The target is a cupin from Actinomycetes.

Target sequence: MIEDALSVTPVTPAGEVTVVAASFGELVEAHPGQPGRVASSRVLKADGVRLVHLAFDDGQQLTEHTAPVPILLQCVTGRFTIEVAERRIELAPGGIVHLTRRLPHAVTAHGESRLLITLLDSADWD

Starting binder: GRVFASREEAFEAARREFRELRRRAERRSRRRNVEFEVVYRNKDGNDIHFRHNLDDLDDEDFDDLMEDFFDTFGGVDDDDFELYIVLLN

Predicted structure:
């Protein structure tokens, strides 16, 4: 039951290092966008954390939705408007916002833009 | 179109498509390195897609991938979205 919900995916051993990217520039180059689409790449899955990189064309958006865990939204390049809790938050490169779990939000890109999402899981570390 | 009452219904449909894709590739004696995308398209015309190699995923890994996808993008009831799989090679 609970163990059936757990995959036999290895937990990252203590002392192990994974380099997702040495810089935001490297991250962006490794995950090109696609015209007319929001392109998504999972760039890390480890104990307690998942990282997802999104490439947006101008004006593309993720309409209102929630995540079951707290998340960080970081603007890597371009610019985003985050609509959350009846606020509009503008993110420029390097900008970071933290959302608590299940908080409804929407994301709109202005120009070709790249977003990094960190999902802060409470996965089975014991 | 079809009404999805939850992400669970969409998730189950995607799992079924993935299993069919895997079965077809194996039946055809395909060489390794089969690439595919999972595509989500909402009623506003935005497409979100994941590119993956079939050899890197089993059924359980696909479930994890879809969970990650819906944790990131889905999770609201949306009756007008599509979810499908596309072979790339």
């Amino acid at each position: 039951m609970i163990e059936d919900a757990l995959s036999v995916t290895p937990v990252t051993p203590a002392g192990e290092v994974t380099v997702v990217a040495a810089s935001f520039g490297e991250l962006v180059e490794a995950h090109p966008g696609q015209p007319g689409r929001v392109a998504s790449s999972r760039v890390l899955k480890a104990d307690g954390v998942r990282l997802v990189h999104l490439a947006f064309d101008d004006g593309q958006q993720l309409t209102e939705h929630t995540a079951p865990v707290p998340i960080l939204l970081q603007c890597v390049t371009g610019r985003f408007t985050i609509e959350v809790a009846e606020r509009r938050i503008e993110l420029a490169p390097g900008g970071i916002v933290h959302l608590t779990r299940r908080l409804p939000h929407a994301v709109t890109a202005h120009g070709e833009s790249r977003l990094l999402i960190t999902l802060l899981d409470s996965a089975d570390w014991d | 179109g079809r009404v999805f009452a939850s992400r669970e219904e969409a998730f189950e449909a995607a799992r079924r498509e993935f299993r069919e894709l895997r079965r077809r590739a194996e039946r055809r004696s395909r060489r390794r390195n089969v690439e595919f995308e999972v595509v989500y398209r909402n009623k506003d015309g935005n497409d979100i897609h994941f590119r993956h190699n079939l050899d890197d995923l089993d059924d359980e890994d696909f479930d994890d991938l879809m969970e990650d996808f819906f944790d990131t993008f889905g999770g609201v009831d949306d009756d007008d979205f599509e979810l499908y799989i596309v072979l790339l090679n």

All structures and binding outcomes here are computed predictions, with no affinity measurements behind them.

## Mutant 1

Q: What do Asp68→Trp and Asp71→Met do in the binder's second helix?

A: Predicted affinity falls, and the mutant cannot be placed reliably on the target. Asp68 originally forms salt bridges with the target's Arg42 and Arg50, and Asp71 with Arg50. Hydrophobic side chains probably suit this positive patch poorly, though neither replacement is tested alone.

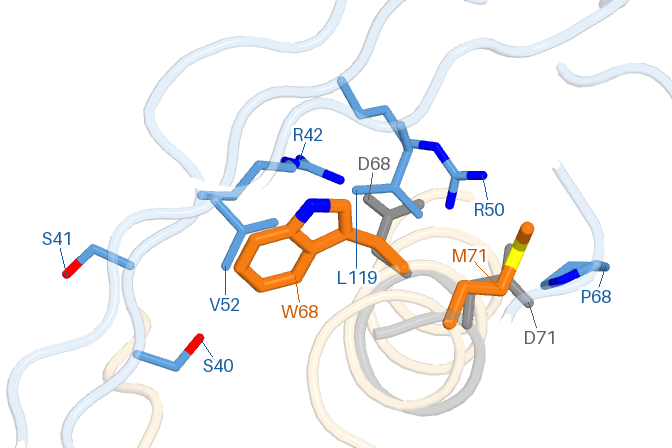
Asp68→Trp and Asp71→Met, overlaid on the earlier pose near target Arg42 and Arg50, with old side chains gray, new ones orange and target residues blue. Throughout, dashed lines are the polar contacts of just the one model drawn; a bond that most other predictions lack is treated as absent in the text.

## Mutant 2

Q: How does Asp47→Thr fare on the binder's second strand?

A: It ranks about level, so the starting design remains the incumbent. Threonine gives up a salt bridge to the target's Arg37 and backbone hydrogen bonding with its Val38. The binder's Glu37 picks up the arginine, which may compensate.

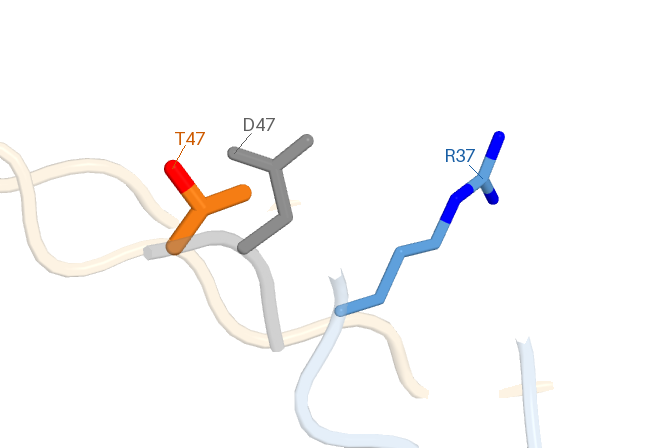
Asp47→Thr beside target Arg37.

## Mutant 3

Q: What about Phe73→Lys with Gly74→Tyr, in the loop after the second helix?

A: The pair is expected to reduce affinity, and no dependable pose emerges. In the incumbent, Phe73 rests against the target's Ser40, Leu54 and Leu62, while Gly74 only grazes His65 and Thr66. A charge among leucines could be costly, as could bulk in place of a flexible glycine.

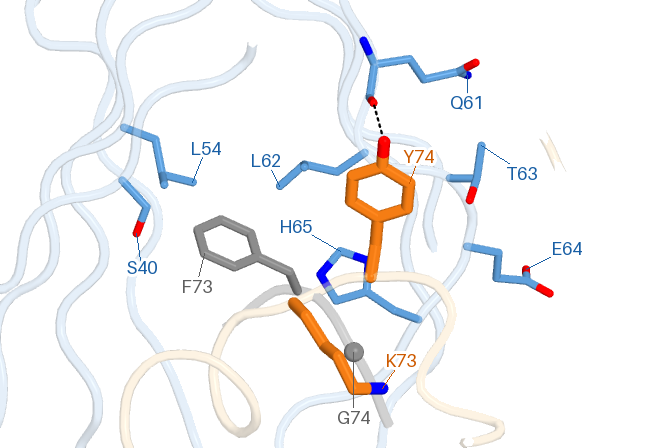
Phe73→Lys and Gly74→Tyr near target Ser40, Leu54, Leu62 and His65.

## Mutant 4

Q: What follows from His49→Val on the second strand and Glu60→Asp in the second helix?

A: Predicted affinity rises, making this the new incumbent. Val49 keeps histidine's backbone hydrogen bonds to the target's Val38 and Ser40 and its contact with Arg37, and also reaches Ala39. Valine favors strands, so it may steady this pairing. Binder position 60 has no lasting target contact either way, but its contribution cannot be excluded.

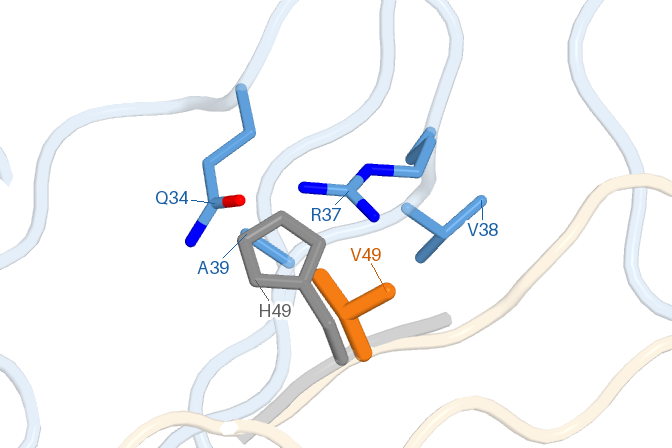
His49→Val beside target Arg37, Val38 and Ala39.

## Mutant 5

Q: How do Val39→Gln and Arg51→Ile work on the binder's first and second strands?

A: This mutant ranks lower. Gln39 makes fuller contact with the target's Arg37 than valine does. Ile51 still touches the target's Gln34 but cannot supply arginine's hydrogen bond to it. That loss may outweigh removing a positive charge near Arg37.

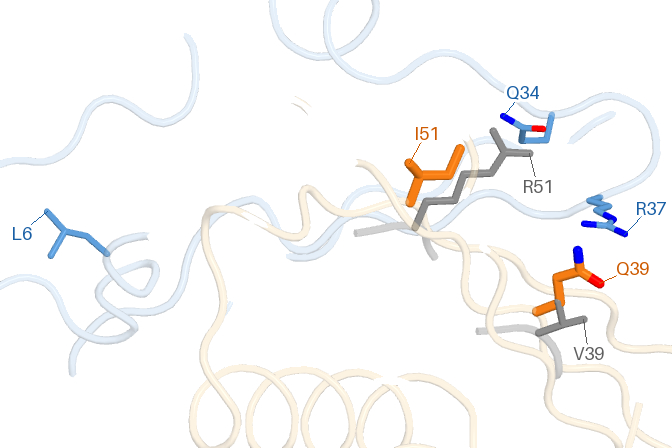
Val39→Gln and Arg51→Ile near target Gln34 and Arg37.

## Mutant 6

Q: What happens with Asp47→Glu and Asp68→Phe?

A: Predicted affinity drops sharply, and the binder's position becomes uncertain. The incumbent's Asp68 forms salt bridges with the target's Arg42, Lys45 and Arg50, which phenylalanine cannot replace. That seems a likelier cause than lengthening the acid at binder position 47.

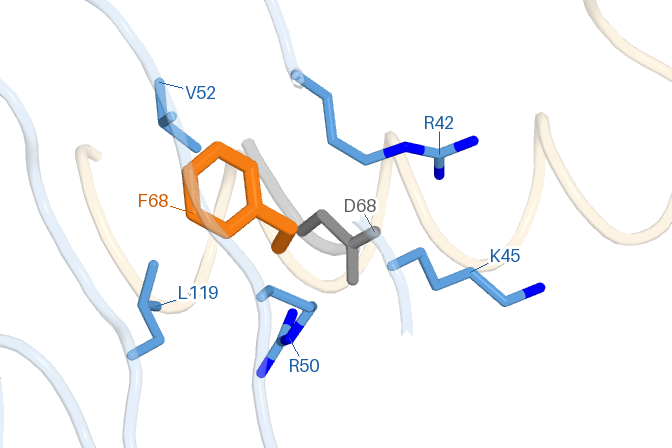
Asp68→Phe near target Arg42, Lys45 and Arg50.

## Mutant 7

Q: And Asn42→Glu, on the first strand, with Asp68→Arg?

A: The mutant ranks far lower, with no trustworthy pose. The binder's Asn42 only brushes the target's Thr63, so it has little contact to lose. Arginine at 68 would face the target's Arg42, Lys45 and Arg50, plausibly turning attraction into repulsion.

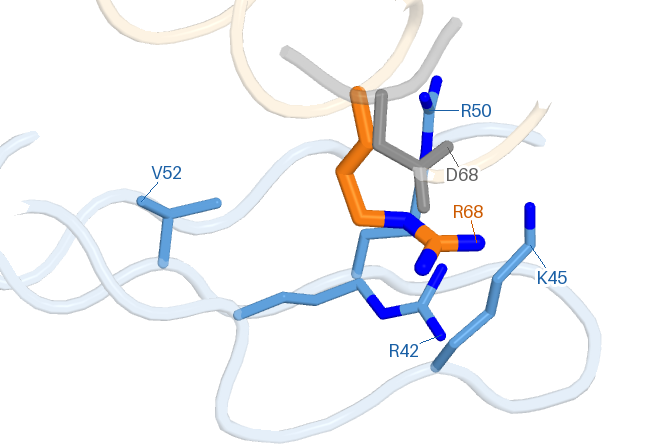
Asp68→Arg, overlaid on the earlier pose near target Arg42, Lys45 and Arg50.

## Mutant 8

Q: What comes of Asp47→Glu with Arg51→Asn, both on the second strand?

A: Predicted affinity is essentially unchanged, and the incumbent stays. Glu47 keeps the backbone pairing with the target's Val38 and forms a salt bridge with Arg37, while Asn51 preserves the hydrogen bond to Gln34. The binder's Asn46 loses its hold on target Gln60 and Gln61, perhaps offsetting any gain.

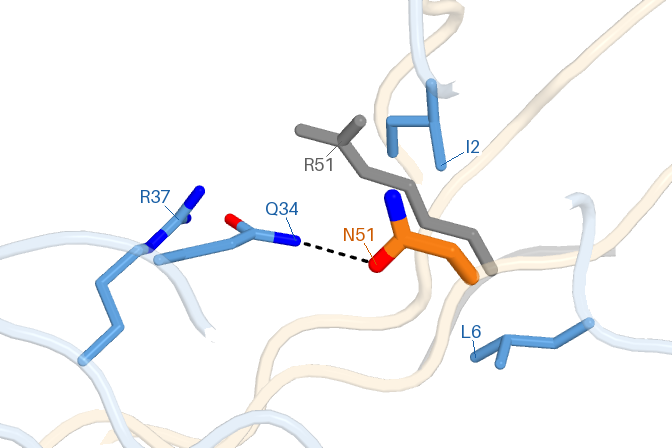
Arg51→Asn near target Gln34 and Arg37.

## Mutant 9

Q: How do Asn46→Asp on the second strand and Asp79→Ser in a loop fare?

A: Together they are expected to enhance affinity, and both join the incumbent. Asn46 touches the target's Gln60 and hydrogen bonds to the backbone of Gln61. Asp46 instead lies against Leu62 and Thr63, bonding to the threonine's backbone and side chain, a natural role for a carboxylate. This probably explains the gain, though it is not separated from the replacement at binder position 79, which has no regular target contact.

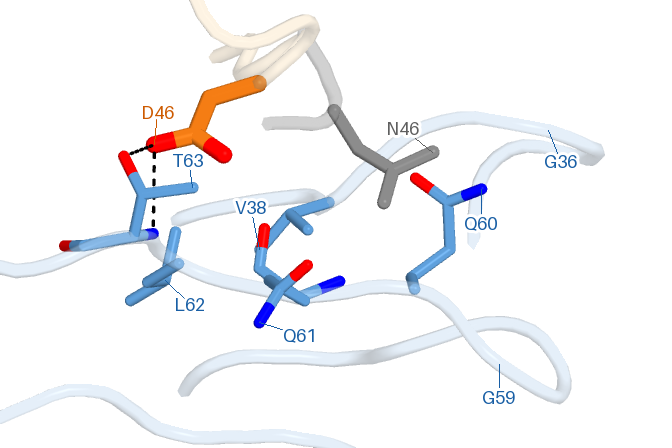
Asn46→Asp near target Gln60, Gln61, Leu62 and Thr63.

## Mutant 10

Q: What does Asp44→Gln do in the loop before the second strand?

A: It ranks higher and becomes the incumbent. Glutamine still touches the target's Thr63 but lacks aspartate's hydrogen bond, and the binder's Asp64 loses salt bridges to target Arg42 and Lys45. The contacts do not explain the improvement.

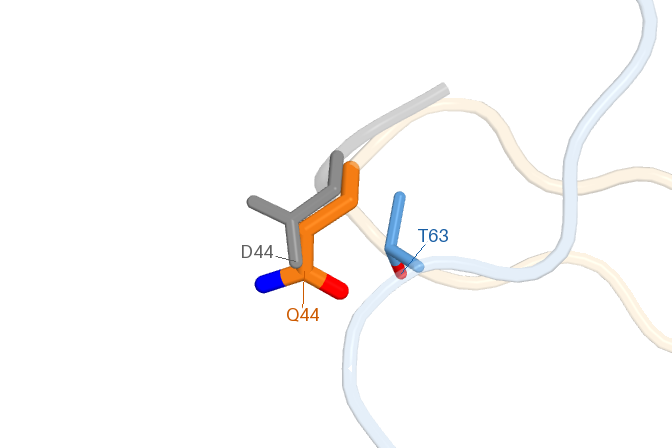
Asp44→Gln beside target Thr63.

## Mutant 11

Q: What is the effect of Thr72→Leu in the second helix?

A: Predicted affinity falls. Leucine trades threonine's contact with the target's Leu54 for Val52, Ile117 and Leu119, keeping the backbone hydrogen bond to His65. That looks like a good hydrophobic match, but the binder's Ile48, Phe69 and Asp71 lose contact with target Val38, Ser40 and Arg50, respectively. The larger side chain may unsettle its surroundings.

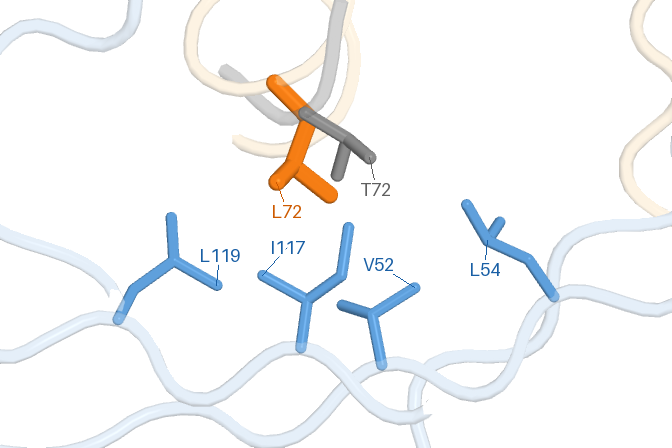
Thr72→Leu among target Val52, Leu54, Ile117 and Leu119.

## Mutant 12

Q: How about Val76→Glu, in the loop after that helix?

A: The ranking hardly moves, and valine stays. Val76 leans on the target's Glu64 and His65, whereas glutamate finds no consistent partner. These valine contacts appear to contribute little.

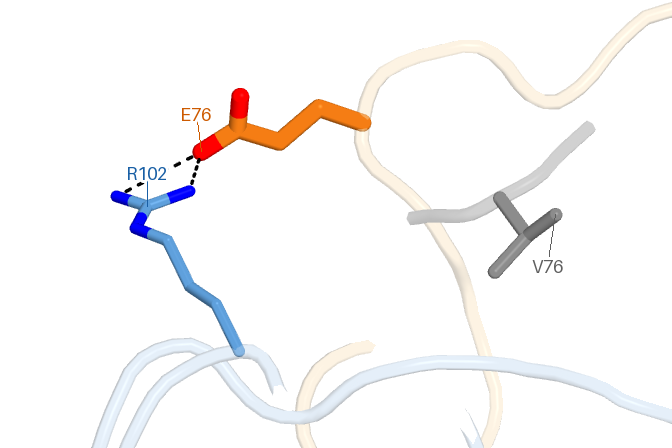
Val76→Glu with target Arg102, the old binder overlaid on the new pose.

## Mutant 13

Q: What if Thr72→Leu comes with Leu65→Ile in the same helix?

A: A large loss of affinity is predicted. Either residue at binder position 65 only skims the target's Arg42. Leu72 again reaches target Val52, Ile117 and Leu119, while the binder loses Phe69's contact with Ser40, Arg51's hydrogen bond to Gln34 and Asp68's salt bridge to Lys45. Isoleucine, less suited to helices than leucine, may add to the cost.

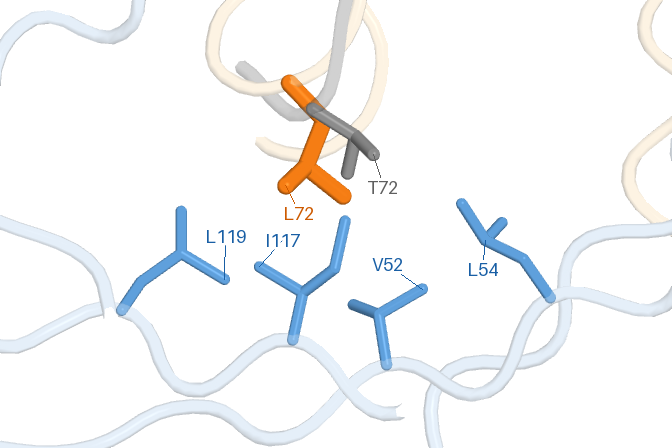
Thr72→Leu near target Val52, Leu54, Ile117 and Leu119.

## Mutant 14

Q: How do Asp47→Glu and Arg51→Asn fare in the present incumbent?

A: This time the pair ranks lower. Both positions keep their bonds to the target, but the incumbent's Asp47 already has a salt bridge to Arg37, leaving glutamate little to add. The binder's Ile48 and Phe69 lose contact with target Val38 and Ser40, which may contribute. The same replacements can fare differently as a design changes.

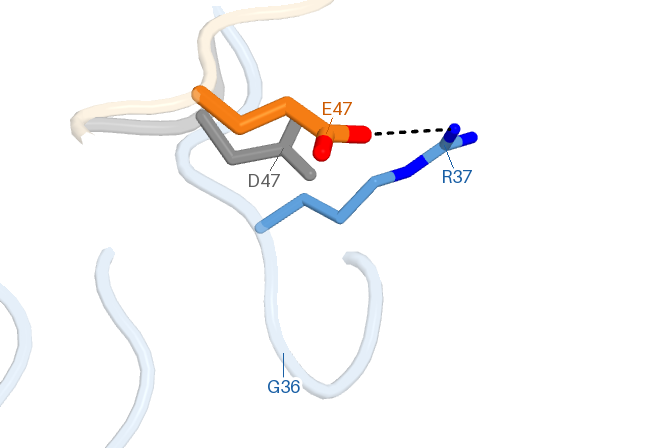
Asp47→Glu beside target Gly36 and Arg37.

## Mutant 15

Q: What does Ile48→Val do on the second strand?

A: It is expected to enhance affinity and is carried forward. Valine keeps isoleucine's contact with the target's Val38 but lets go of Leu62, which the binder's Phe73 now touches. The binder's Thr72 shifts from target Leu54 to Val52, and its Glu37 gains a hydrogen bond to Gln34. A slightly smaller side chain may let its neighbors settle better.

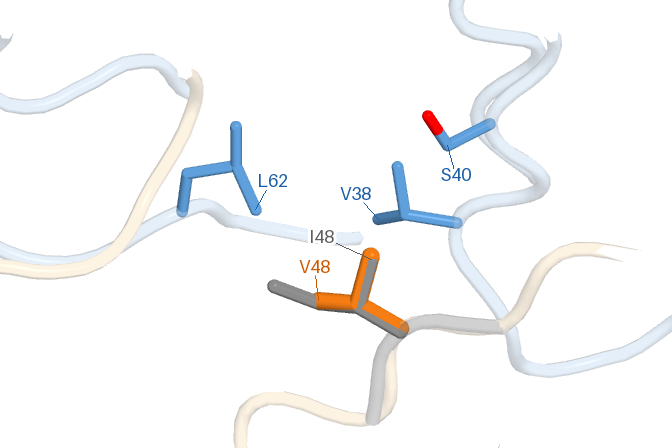
Ile48→Val near target Val38, Ser40 and Leu62.

## Mutant 16

Q: What about Asp46→Glu together with Asp47→Val?

A: The mutant ranks far below the incumbent. Glu46 retains the hydrogen bonds to the target's Thr63 but loses contact with Leu62. Val47 keeps the backbone pairing with target Val38 but has no charge for Arg37. Since threonine at 47 is tolerated in the starting design, the longer acid at 46 may share the blame.

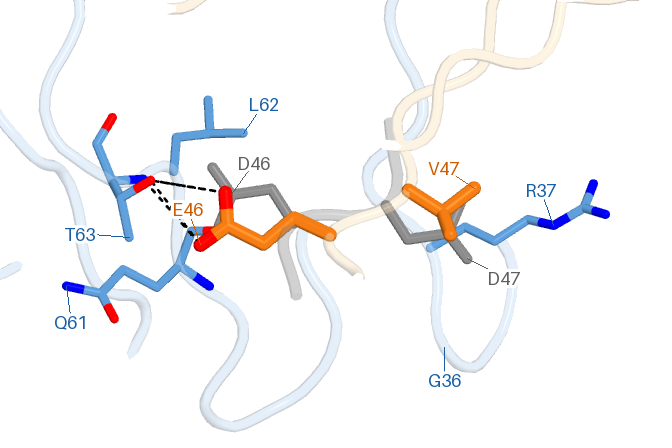
Asp46→Glu and Asp47→Val near target Arg37, Leu62 and Thr63.

## Mutant 17

Q: What follows from Glu37→Arg on the first strand and Asp64→Glu in the second helix?

A: Predicted affinity falls steeply. The binder's Glu37 offers a hydrogen bond to the target's Gln34 and a salt bridge to the target's Arg37, and its replacement keeps neither. Either acid at binder position 64 only grazes target Arg42 and Lys45, so the charge reversal is the likelier cause.

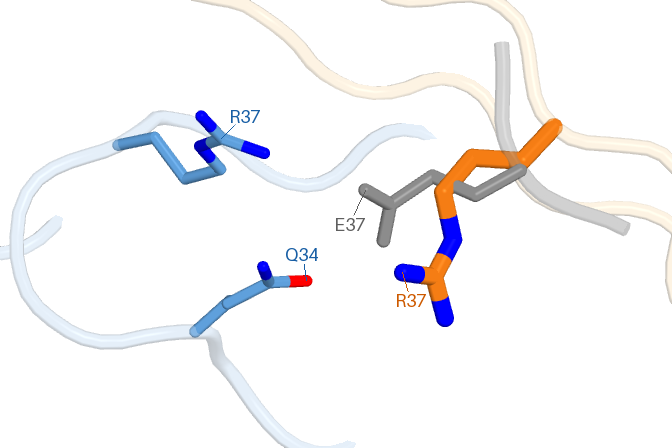
Binder Glu37→Arg near target Gln34 and Arg37.

## Mutant 18

Q: How does Asp46→Gly fare on its own?

A: It ranks much lower. Glycine loses the hydrogen bonds to the target's Thr63 and the contact with Leu62. The binder's Asn42 bonds to Thr63 instead, apparently a poor substitute. Glycine's flexibility may also loosen the strand.

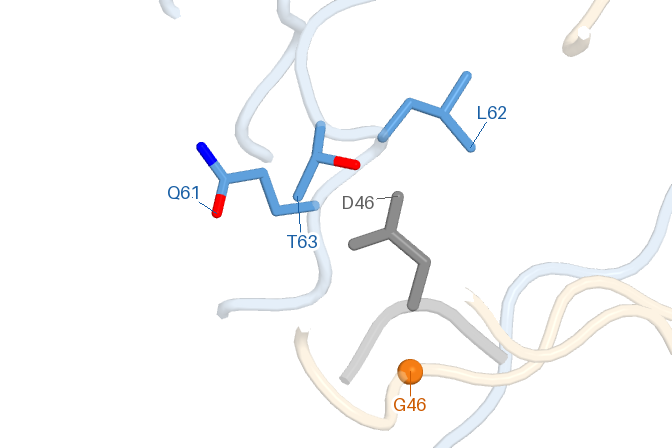
Asp46→Gly near target Gln61, Leu62 and Thr63.

## Mutant 19

Q: What does Thr72→Leu do now that the binder has Val48?

A: It is expected to reduce affinity greatly. Leucine again meets the target's Val52, Ile117 and Leu119, but now loses the backbone hydrogen bond to His65. As in both earlier Leu72 mutants, the binder's Phe69 comes away from target Ser40, suggesting that the extra bulk disturbs how the helix sits.

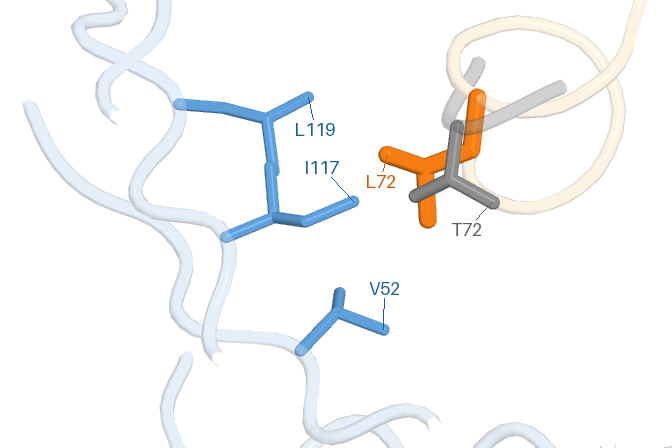
Thr72→Leu beside target Val52, Ile117 and Leu119.

## The final design

The best design is mutant 15, which carries Asp44→Gln, Asn46→Asp, Ile48→Val, His49→Val, Glu60→Asp and Asp79→Ser. It ranks far above the start, with a confidently predicted interface.

Final sequence: GRVFASREEAFEAARREFRELRRRAERRSRRRNVEFEVVYRNKQGDDVVFRHNLDDLDDDDFDDLMEDFFDTFGGVDDSDFELYIVLLN

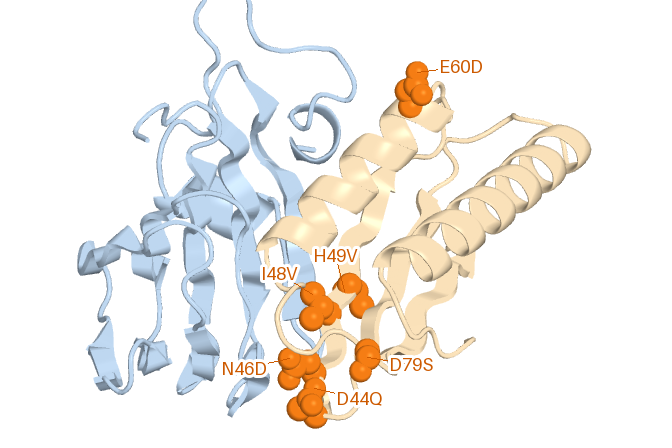
The final complex, with the target pale blue, the binder pale orange and side chains that differ from the start as orange spheres.

## What this target wants

The predictions favor a binder strand that pairs, through the backbone at positions 47 and 49, with the target's Val38 and Ser40. Compact valines suit binder positions 48 and 49. Aspartate at 46 engages the target's Leu62 and Thr63, and neutral glutamine is preferred to aspartate at 44.

They also favor acids facing the target's positive charges: binder Asp68 and Asp71 against the Arg42, Lys45 and Arg50 patch, and binder Glu37 and Asp47 against Arg37, with 47 showing some tolerance. A polar residue at binder position 51 can hydrogen bond to the target's Gln34. Between the strand and the charged patch, the binder's Phe69 and Phe73 cover target Ser40 and Leu62, with the modest Thr72 beside Val52.

The predictions argue against glycine at binder position 46 and leucine at 72, even though leucine reaches more hydrophobic surface. With less certainty, because each comes paired with another replacement, they also disfavor a positive charge at 37, 68 or 73 and hydrophobic side chains at 51, 68 or 71.